# A minibinder interface on a hydrogenase maturation protease

The target was a hydrogenase maturation protease from Verrucomicrobiota, paired with an 87-residue minibinder.

Target sequence: MKSEPPHVGGYRAEEGSSSFPILVIGYGNELRGDDAVGPQAARAVSDWNLPQVRALALAQLTPELAEAISQARQVIFVDAAADAEKPTATAQAIGPSPETPALGHASDPRWLLALAKSLFGRCPPAWLVEIPARSFGFGQPLSVEAQQGAEIGLGLIRRICVPQET

Starting binder sequence: MRLEWKRVSDNLLIARAETKSAEIIVILNRFSGYWYLTILVRFFGAPFPDDPTGFKIVAKARFPPDEAIEGAERAAEEVKEELEALE

Co-folded model of the target and the binder:
Amino acid sequence: MKSEPPHVGGYRAEEGSSSFPILVIGYGNELRGDDAVGPQAARAVSDWNLPQVRALALAQLTPELAEAISQARQVIFVDAAADAEKPTATAQAIGPSPETPALGHASDPRWLLALAKSLFGRCPPAWLVEIPARSFGFGQPLSVEAQQGAEIGLGLIRRICVPQET
Amino acid sequence: MRLEWKRVSDNLLIARAETKSAEIIVILNRFSGYWYLTILVRFFGAPFPDDPTGFKIVAKARFPPDEAIEGAERAAEEVKEELEALE
Repeated sequence: MKSEPPHVGGYRAEEGSSSFPILVIGYGNELRGDDAVGPQAARAVSDWNLPQVRALALAQLTPELAEAISQARQVIFVDAAADAEKPTATAQAIGPSPETPALGHASDPRWLLALAKSLFGRCPPAWLVEIPARSFGFGQPLSVEAQQGAEIGLGLIRRICVPQET
Repeated sequence: MRLEWKRVSDNLLIARAETKSAEIIVILNRFSGYWYLTILVRFFGAPFPDDPTGFKIVAKARFPPDEAIEGAERAAEEVKEELEALE
């Protein structure tokens, strides 16, 4: 006997309103310098107190997130980018990619989107915001570069969270 | 136990199972020459104590390719037996 089958379509007209949040997931190891920038950005987003936005600060992406992702109106992943050739934060639209392998403690958001689609029938519009990261020493604070990148990254996240005209 | 595997890609297989009290999701993903198992569980009706709305990881393992399906099915059977014992 099942009380809740996996969902393959997402509407709830008769229960009053149910609105899927915009989900912001910042991930990284906060004990490793600039790798903390994702979780710190997520906490800054949470401090905006936008009722349509839910922000999560996590050490890593895990498969448990797939259900919440499948229910979100949009999802924004925020990660440190160790690629020293990017001078500033960027945002790009991303989609599910089940061919991308998942590392144990370092999962790719595209794989997680594929999992959400496969298990729960839905993949929301998704963005990856990457913030430049240069220093990963144990116990180090964010570098100046990561702090400046985080400010730009938060601006990008806010633009995504603010509705555009239809 | 024998699972009905859905092949999502060359690198991702999923299967579902259930008990009277819970839904079980079994995931095999391939990375770097191994298949990695993750088993998720959600209890019908009552939420998990520390995540009242969702699935929780209850098992993780790694298998070489020739052992992955059998290993995952054995692990899923063990999870099912443990859930049934909990009532």

The target's site included a largely hydrophobic helical patch (W111, L115, S118, L119 and F120), a helix bearing the acidic E64 and E67, and a loop from P98 to H105. The binder's first three strands lay against the patch and the loop, while strands 4 and 5 and the loop between them faced the acidic helix. All structures and outcomes here came from computational prediction, and none was confirmed by experiment.

A script chose substitutions in the binder. Each candidate was built on and compared with the current lead, initially the starting design.

## The binder's sheet and adjoining loops

The first candidate was F31M+R42I. In strand 3, F31 had packed against target P101, A102 and L103, and in strand 4, R42 had formed a salt bridge with target E67. The pair scored about level with the starting design and was not kept. The binder adopted a different pose, with M31 grazing target L119 and I42 lacking a steady partner, so the tie said little about either original contact.

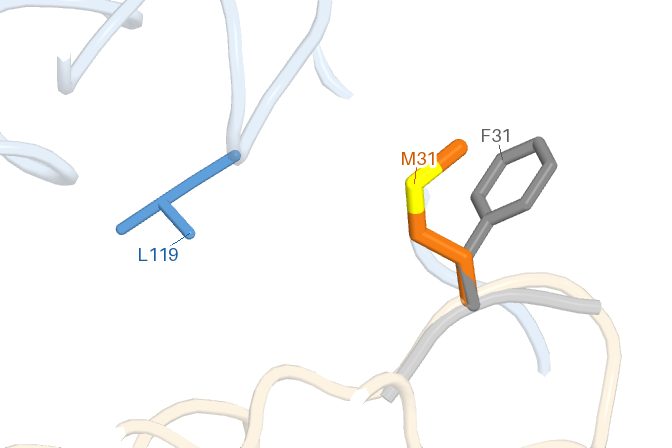
F31M near target L119, with the old binder laid onto the new pose (old side chain gray, new one orange, target residues blue). In every panel, a dashed line is a polar contact in that particular model; only those that persist from model to model count as bonds in the text.

L12I altered a strand 2 leucine that rested on target W111. It was predicted to weaken binding, and the binder could not be placed with confidence. Isoleucine is just as hydrophobic but branches closer to the backbone, which suggested that shape mattered beside the tryptophan.

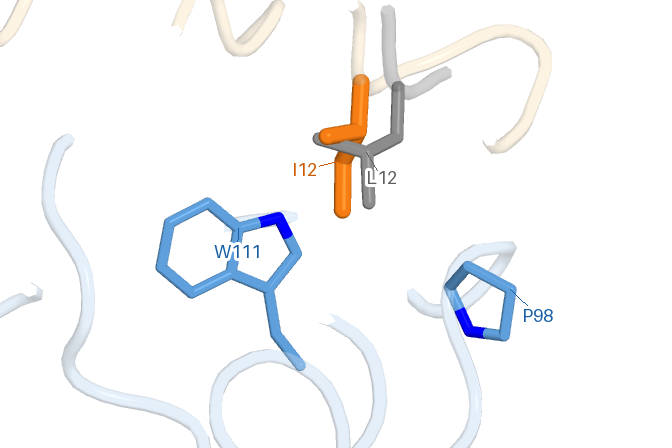
L12I with target P98 and W111.

In S9N+I27M, strand 1's S9 had hydrogen-bonded to the backbone of target P98 and touched both P98 and E99, while strand 3's I27 had packed against target L115. This candidate scored below the current lead and gave no reliable pose. Either a larger residue beside the target loop or a more flexible one on the helical patch could have been responsible.

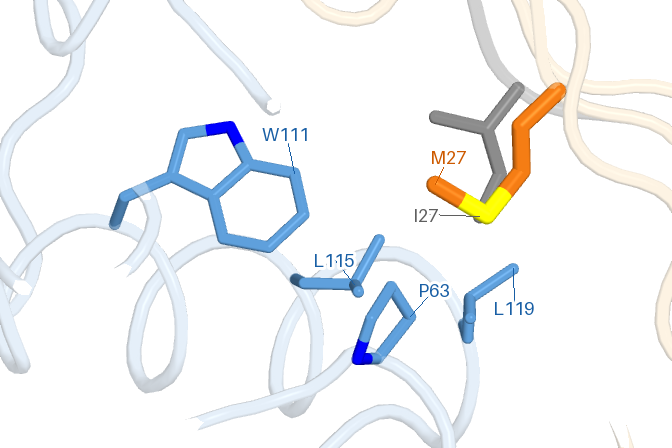
I27M among target P63, W111, L115 and L119.

F55S removed an aromatic ring from the long loop between strands 4 and 5, where it had lain against target E67 and F120. Predicted binding was essentially unchanged, and F55 stayed. S55 hydrogen-bonded to target E67, binder L12 reached target L115 and binder T53 reached target E64, while binder F31 lost target P101. The gains may have offset the missing ring.

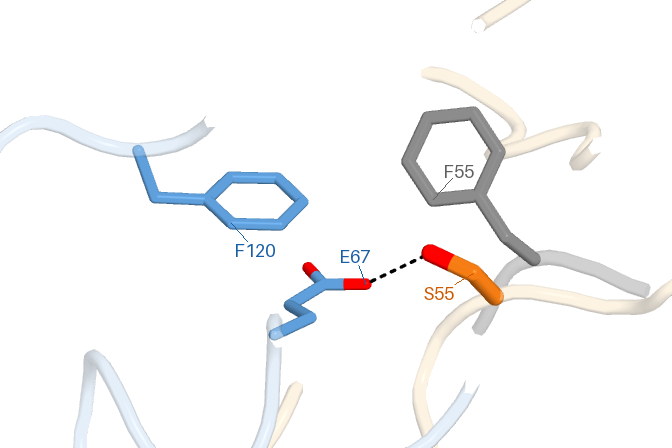
F55S beside target E67 and F120.

I14L+K56W changed a strand 2 residue that touched target S118 and L119, along with a strand 5 lysine that had no steady contact. The pair was expected to reduce affinity sharply. No trustworthy pose emerged, leaving altered branching at position 14 and added bulk at 56 as inseparable possibilities.

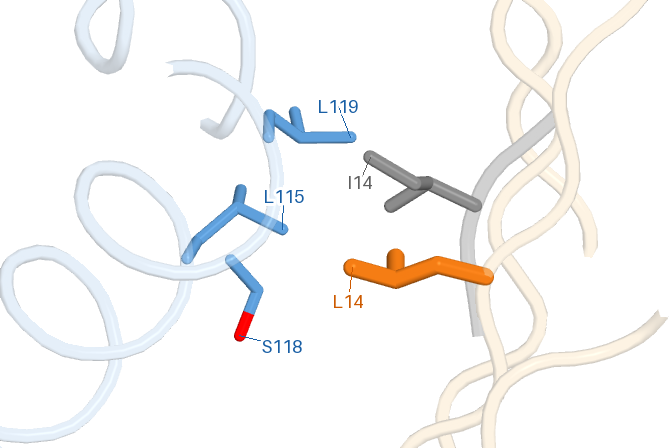
I14L with target L115, S118 and L119.

F44Y added a hydroxyl to a loop residue with no consistent target partner. It scored on a par with the current lead and was not carried forward. Y44 found no steady partner either, as might be expected of a position outside the interface.

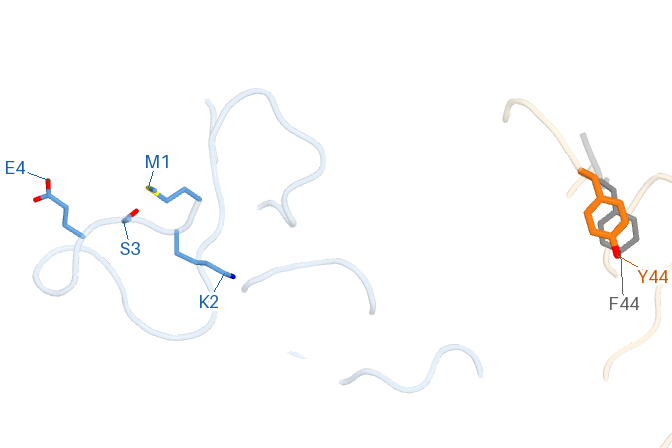
F44Y with target M1, K2, S3 and E4.

## Loops and margins of the interface

N11T+D51G involved two binder loops. N11 had hydrogen-bonded to the backbone of target E99, and D51 had made no lasting contact. The pair was predicted to strengthen binding and became the current lead. T11 bonded to the backbone of target P98 and G51 brushed target R54, although binder R16 and F31 lost their packing against target L119 and P101, respectively. The shifted hydrogen bond or a more pliable, less acidic long loop may have helped, but neither substitution was tested alone.

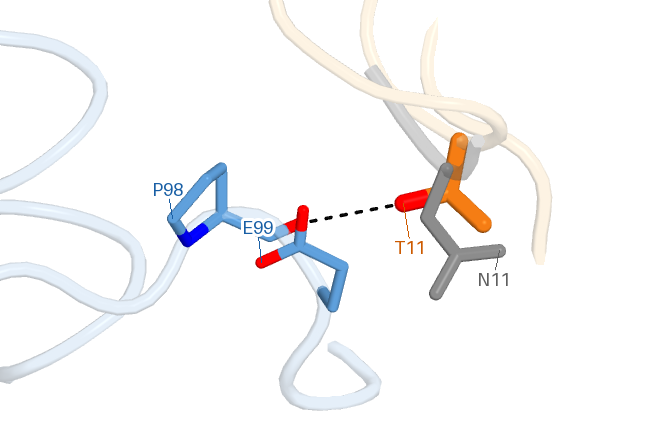
N11T beside target P98 and E99.

K56P replaced the strand 5 lysine, which now made glancing contact with target E64. It scored far below the current lead, with no dependable pose. So slight a contact seemed unlikely to explain the loss. More plausibly, proline, which restricts the backbone and lacks an amide hydrogen, distorted the strand.

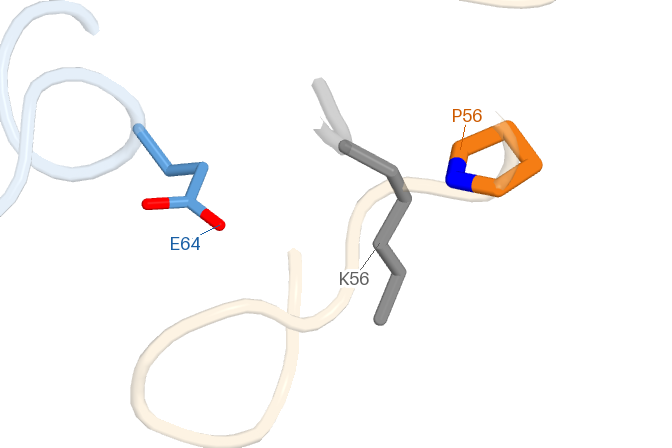
K56P near target E64, with the variant laid onto the earlier design's pose.

R16K exchanged basic residues in strand 2, where arginine had hydrogen-bonded to the backbone of target L119. Expected affinity hardly moved, and R16 was retained. Lysine made the same bond and also packed against L119, so either long donor appeared adequate.

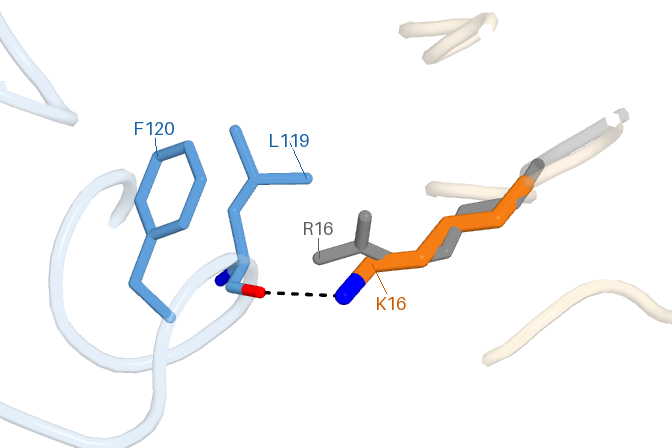
R16K with target L119 and F120.

P52V replaced a long-loop proline that had rested against target L56 and L65. It was expected to enhance affinity and joined the current lead. V52 kept only the L56 contact, but neighboring binder T53 gained a hydrogen bond to target E67. Releasing the proline's constraint may have let the loop settle against the acidic helix while preserving a hydrophobic contact.

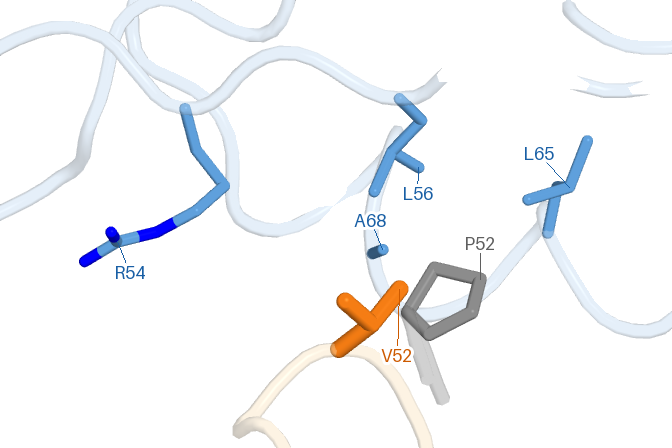
P52V among target R54, L56, L65 and A68.

## The strands across the target's helices

L12H put a polar ring in place of the leucine against target W111. It was predicted to weaken binding greatly. H12 still touched W111 and also reached target L115, so the contacts alone did not explain the drop. Partly burying histidine's nitrogens may have been costly; with L12I, this suggested a preference for both leucine's shape and its nonpolar character.

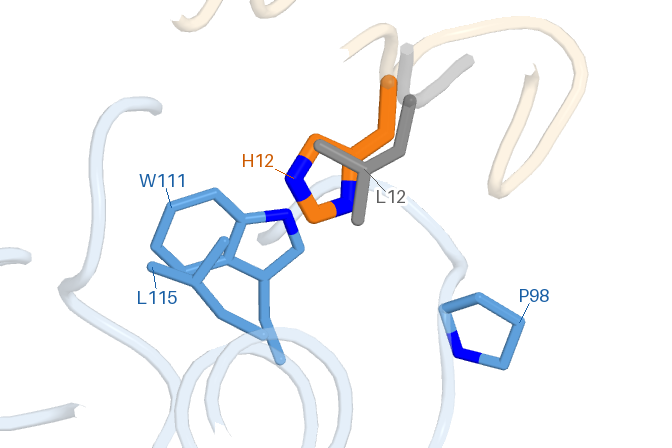
L12H with target P98, W111 and L115.

R16K+I27H changed the arginine that bonded to and packed against target L119, and the isoleucine on target L115. The candidate scored far below the current lead and could not be positioned reliably. Because R16K alone had been neutral in an earlier lead, the likelier cause was I27H, which would set a polar ring against a hydrophobic surface.

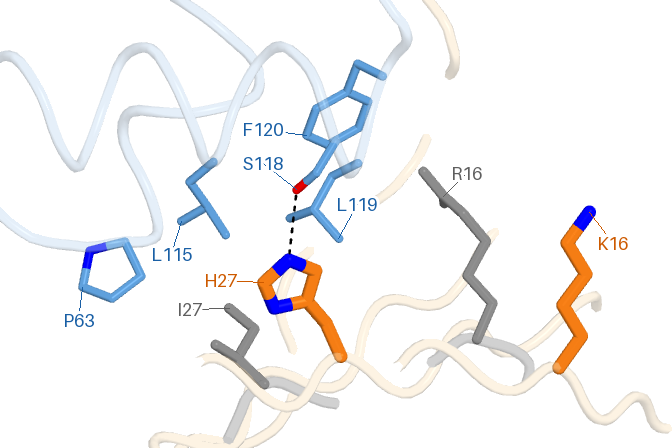
R16K+I27H with target P63, L115, S118, L119 and F120.

K56S shortened the lysine that skimmed target E64. Predicted binding stayed about the same, and the substitution was not adopted. S56 had no steady contact. Binder L12 and L40 gained packing against target L115 and E64, respectively, while binder I57 lost its backbone hydrogen bond to E64. The lysine side chain thus looked dispensable, supporting a backbone explanation for K56P.

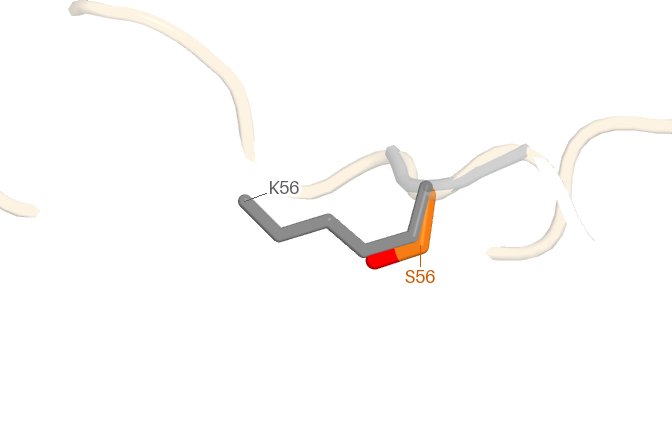
K56S, with the old binder laid onto the new pose and no target residue near enough to draw.

I27D+F31Y altered two strand 3 residues: I27, on target L115, and F31, then against target T100, L103 and G104. A large reduction in affinity was expected, and no pose was convincing. A charge facing the target's leucine seemed the probable liability, although the tyrosine's part could not be separated.

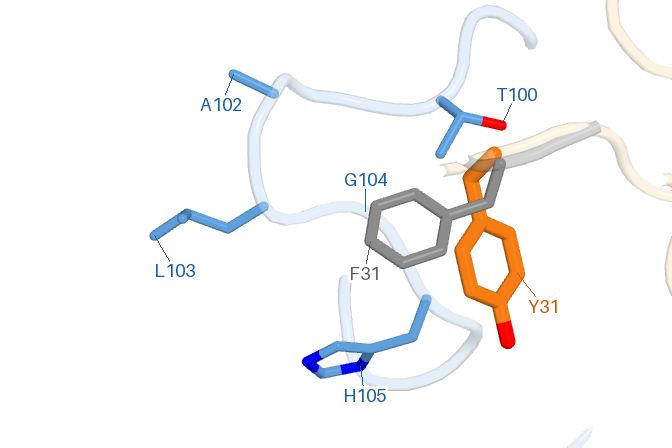
F31Y with target T100, A102, L103, G104 and H105, the variant laid onto the earlier design's pose.

I27A+F55L shrank both the isoleucine on target L115 and the phenylalanine on target E67 and F120. This pair scored far below the current lead. A27 made no steady contact, and binder I14 and I25 lost target S118 and F120, respectively. L55 kept both partners and added target E64, while binder F48 reached target E67 and Q71. The pattern pointed toward lost packing on the hydrophobic patch, without isolating I27A.

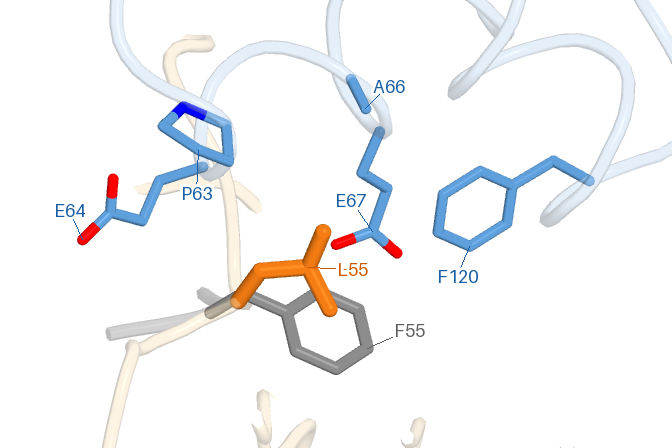
F55L among target P63, E64, A66, E67 and F120.

## Around target E67, S118 and H105

T53S+F55W changed two long-loop residues. T53 had packed against target E64 and hydrogen-bonded to its backbone and to target E67, while F55 had touched target E67 and F120. The candidate scored above the current lead and replaced it. S53 only grazed the two glutamates, but W55 kept the ring's packing and hydrogen-bonded to E67. Binder N29 also gained a hydrogen bond to target H105. Tryptophan's combination of aromatic surface and a donor may have suited this mixed site, though the credit belonged to the pair.

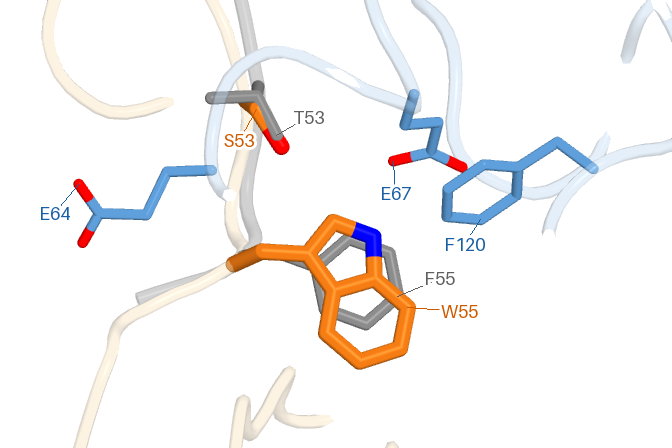
T53S+F55W with target E64, E67 and F120.

I14N+K56Y replaced the isoleucine against target S118 and L119 and the lysine lightly touching target E64. Binding was predicted to weaken substantially. N14 hydrogen-bonded to S118 and still touched L119, whereas Y56 had no steady partner. Binder K6, V8 and F31 gained contacts with target S118, P98 and P101, respectively, but binder N29 lost its bond to target H105, and binder R30 and F31 lost their hold on target T100. Polarity on the patch or an aromatic residue at 56 may have shifted the sheet; as with I14L+K56W, the two positions were confounded.

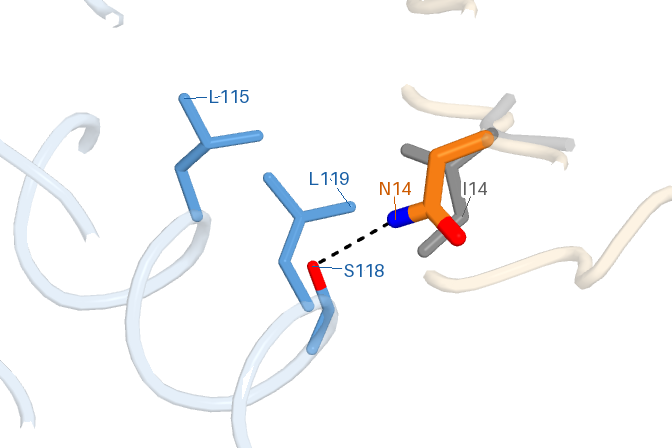
I14N beside target L115, S118 and L119.

T11N+N29D restored the original residue 11 and put an acid in strand 3. T11 had bonded to the backbone of target P98, and N29 had bonded to target H105 while packing against it and target W111. Expected affinity was about unchanged, so the current lead stood. N11 bonded to target E99 and D29 preserved the contacts of N29. Both positions seemed to accept alternative polar residues, unless opposing effects had cancelled.

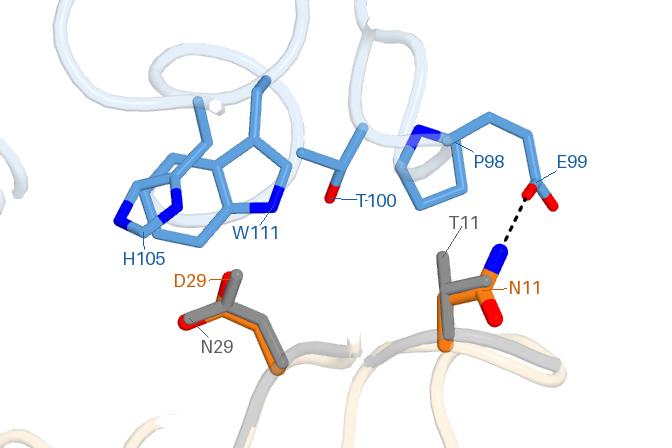
T11N+N29D with target P98, E99, T100, H105 and W111.

## The whole interface

The best design carried N11T+D51G+P52V+T53S+F55W. It scored far above the starting design, and its interface was predicted with confidence.

Final binder sequence: MRLEWKRVSDTLLIARAETKSAEIIVILNRFSGYWYLTILVRFFGAPFPDGVSGWKIVAKARFPPDEAIEGAERAAEEVKEELEALE

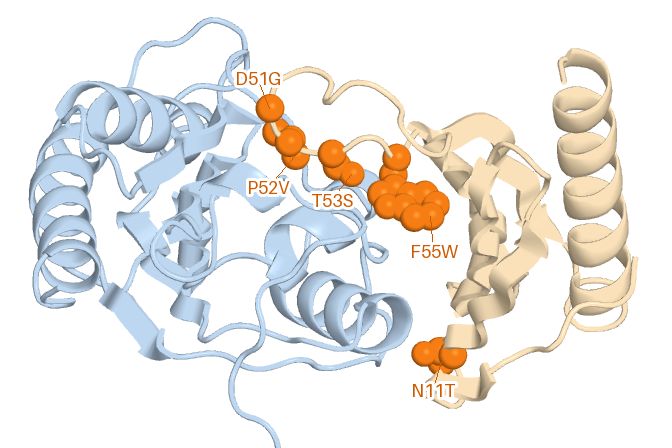
The final complex, with the target pale blue, the binder pale orange and side chains that differ from the start as orange spheres.

The predictions favored a nonpolar sheet face on the target's helical patch: binder L12 on target W111, I27 on L115, I14 on S118 and L119, and I25 on L119 and F120. Around it they favored hydrogen-bonding side chains at binder positions 11, 16 and 29, reaching the target's P98 backbone, L119 backbone and H105, with some latitude in identity. Binder F31 covered the target loop, and the backbones of binder R30 and I57 bonded to target T100 and E64.

In the binder's long loop, the favored combination was glycine at 51, whose backbone bonded to target R54, valine at 52 against target L56, serine at 53, and tryptophan at 55 spanning target E67 and F120. The predictions argued against isoleucine or histidine at binder position 12 and proline at 56. Less directly, since these came only in pairs, they disfavored aromatic residues at 56, replacing I14, and making I27 smaller, more flexible, polar or charged.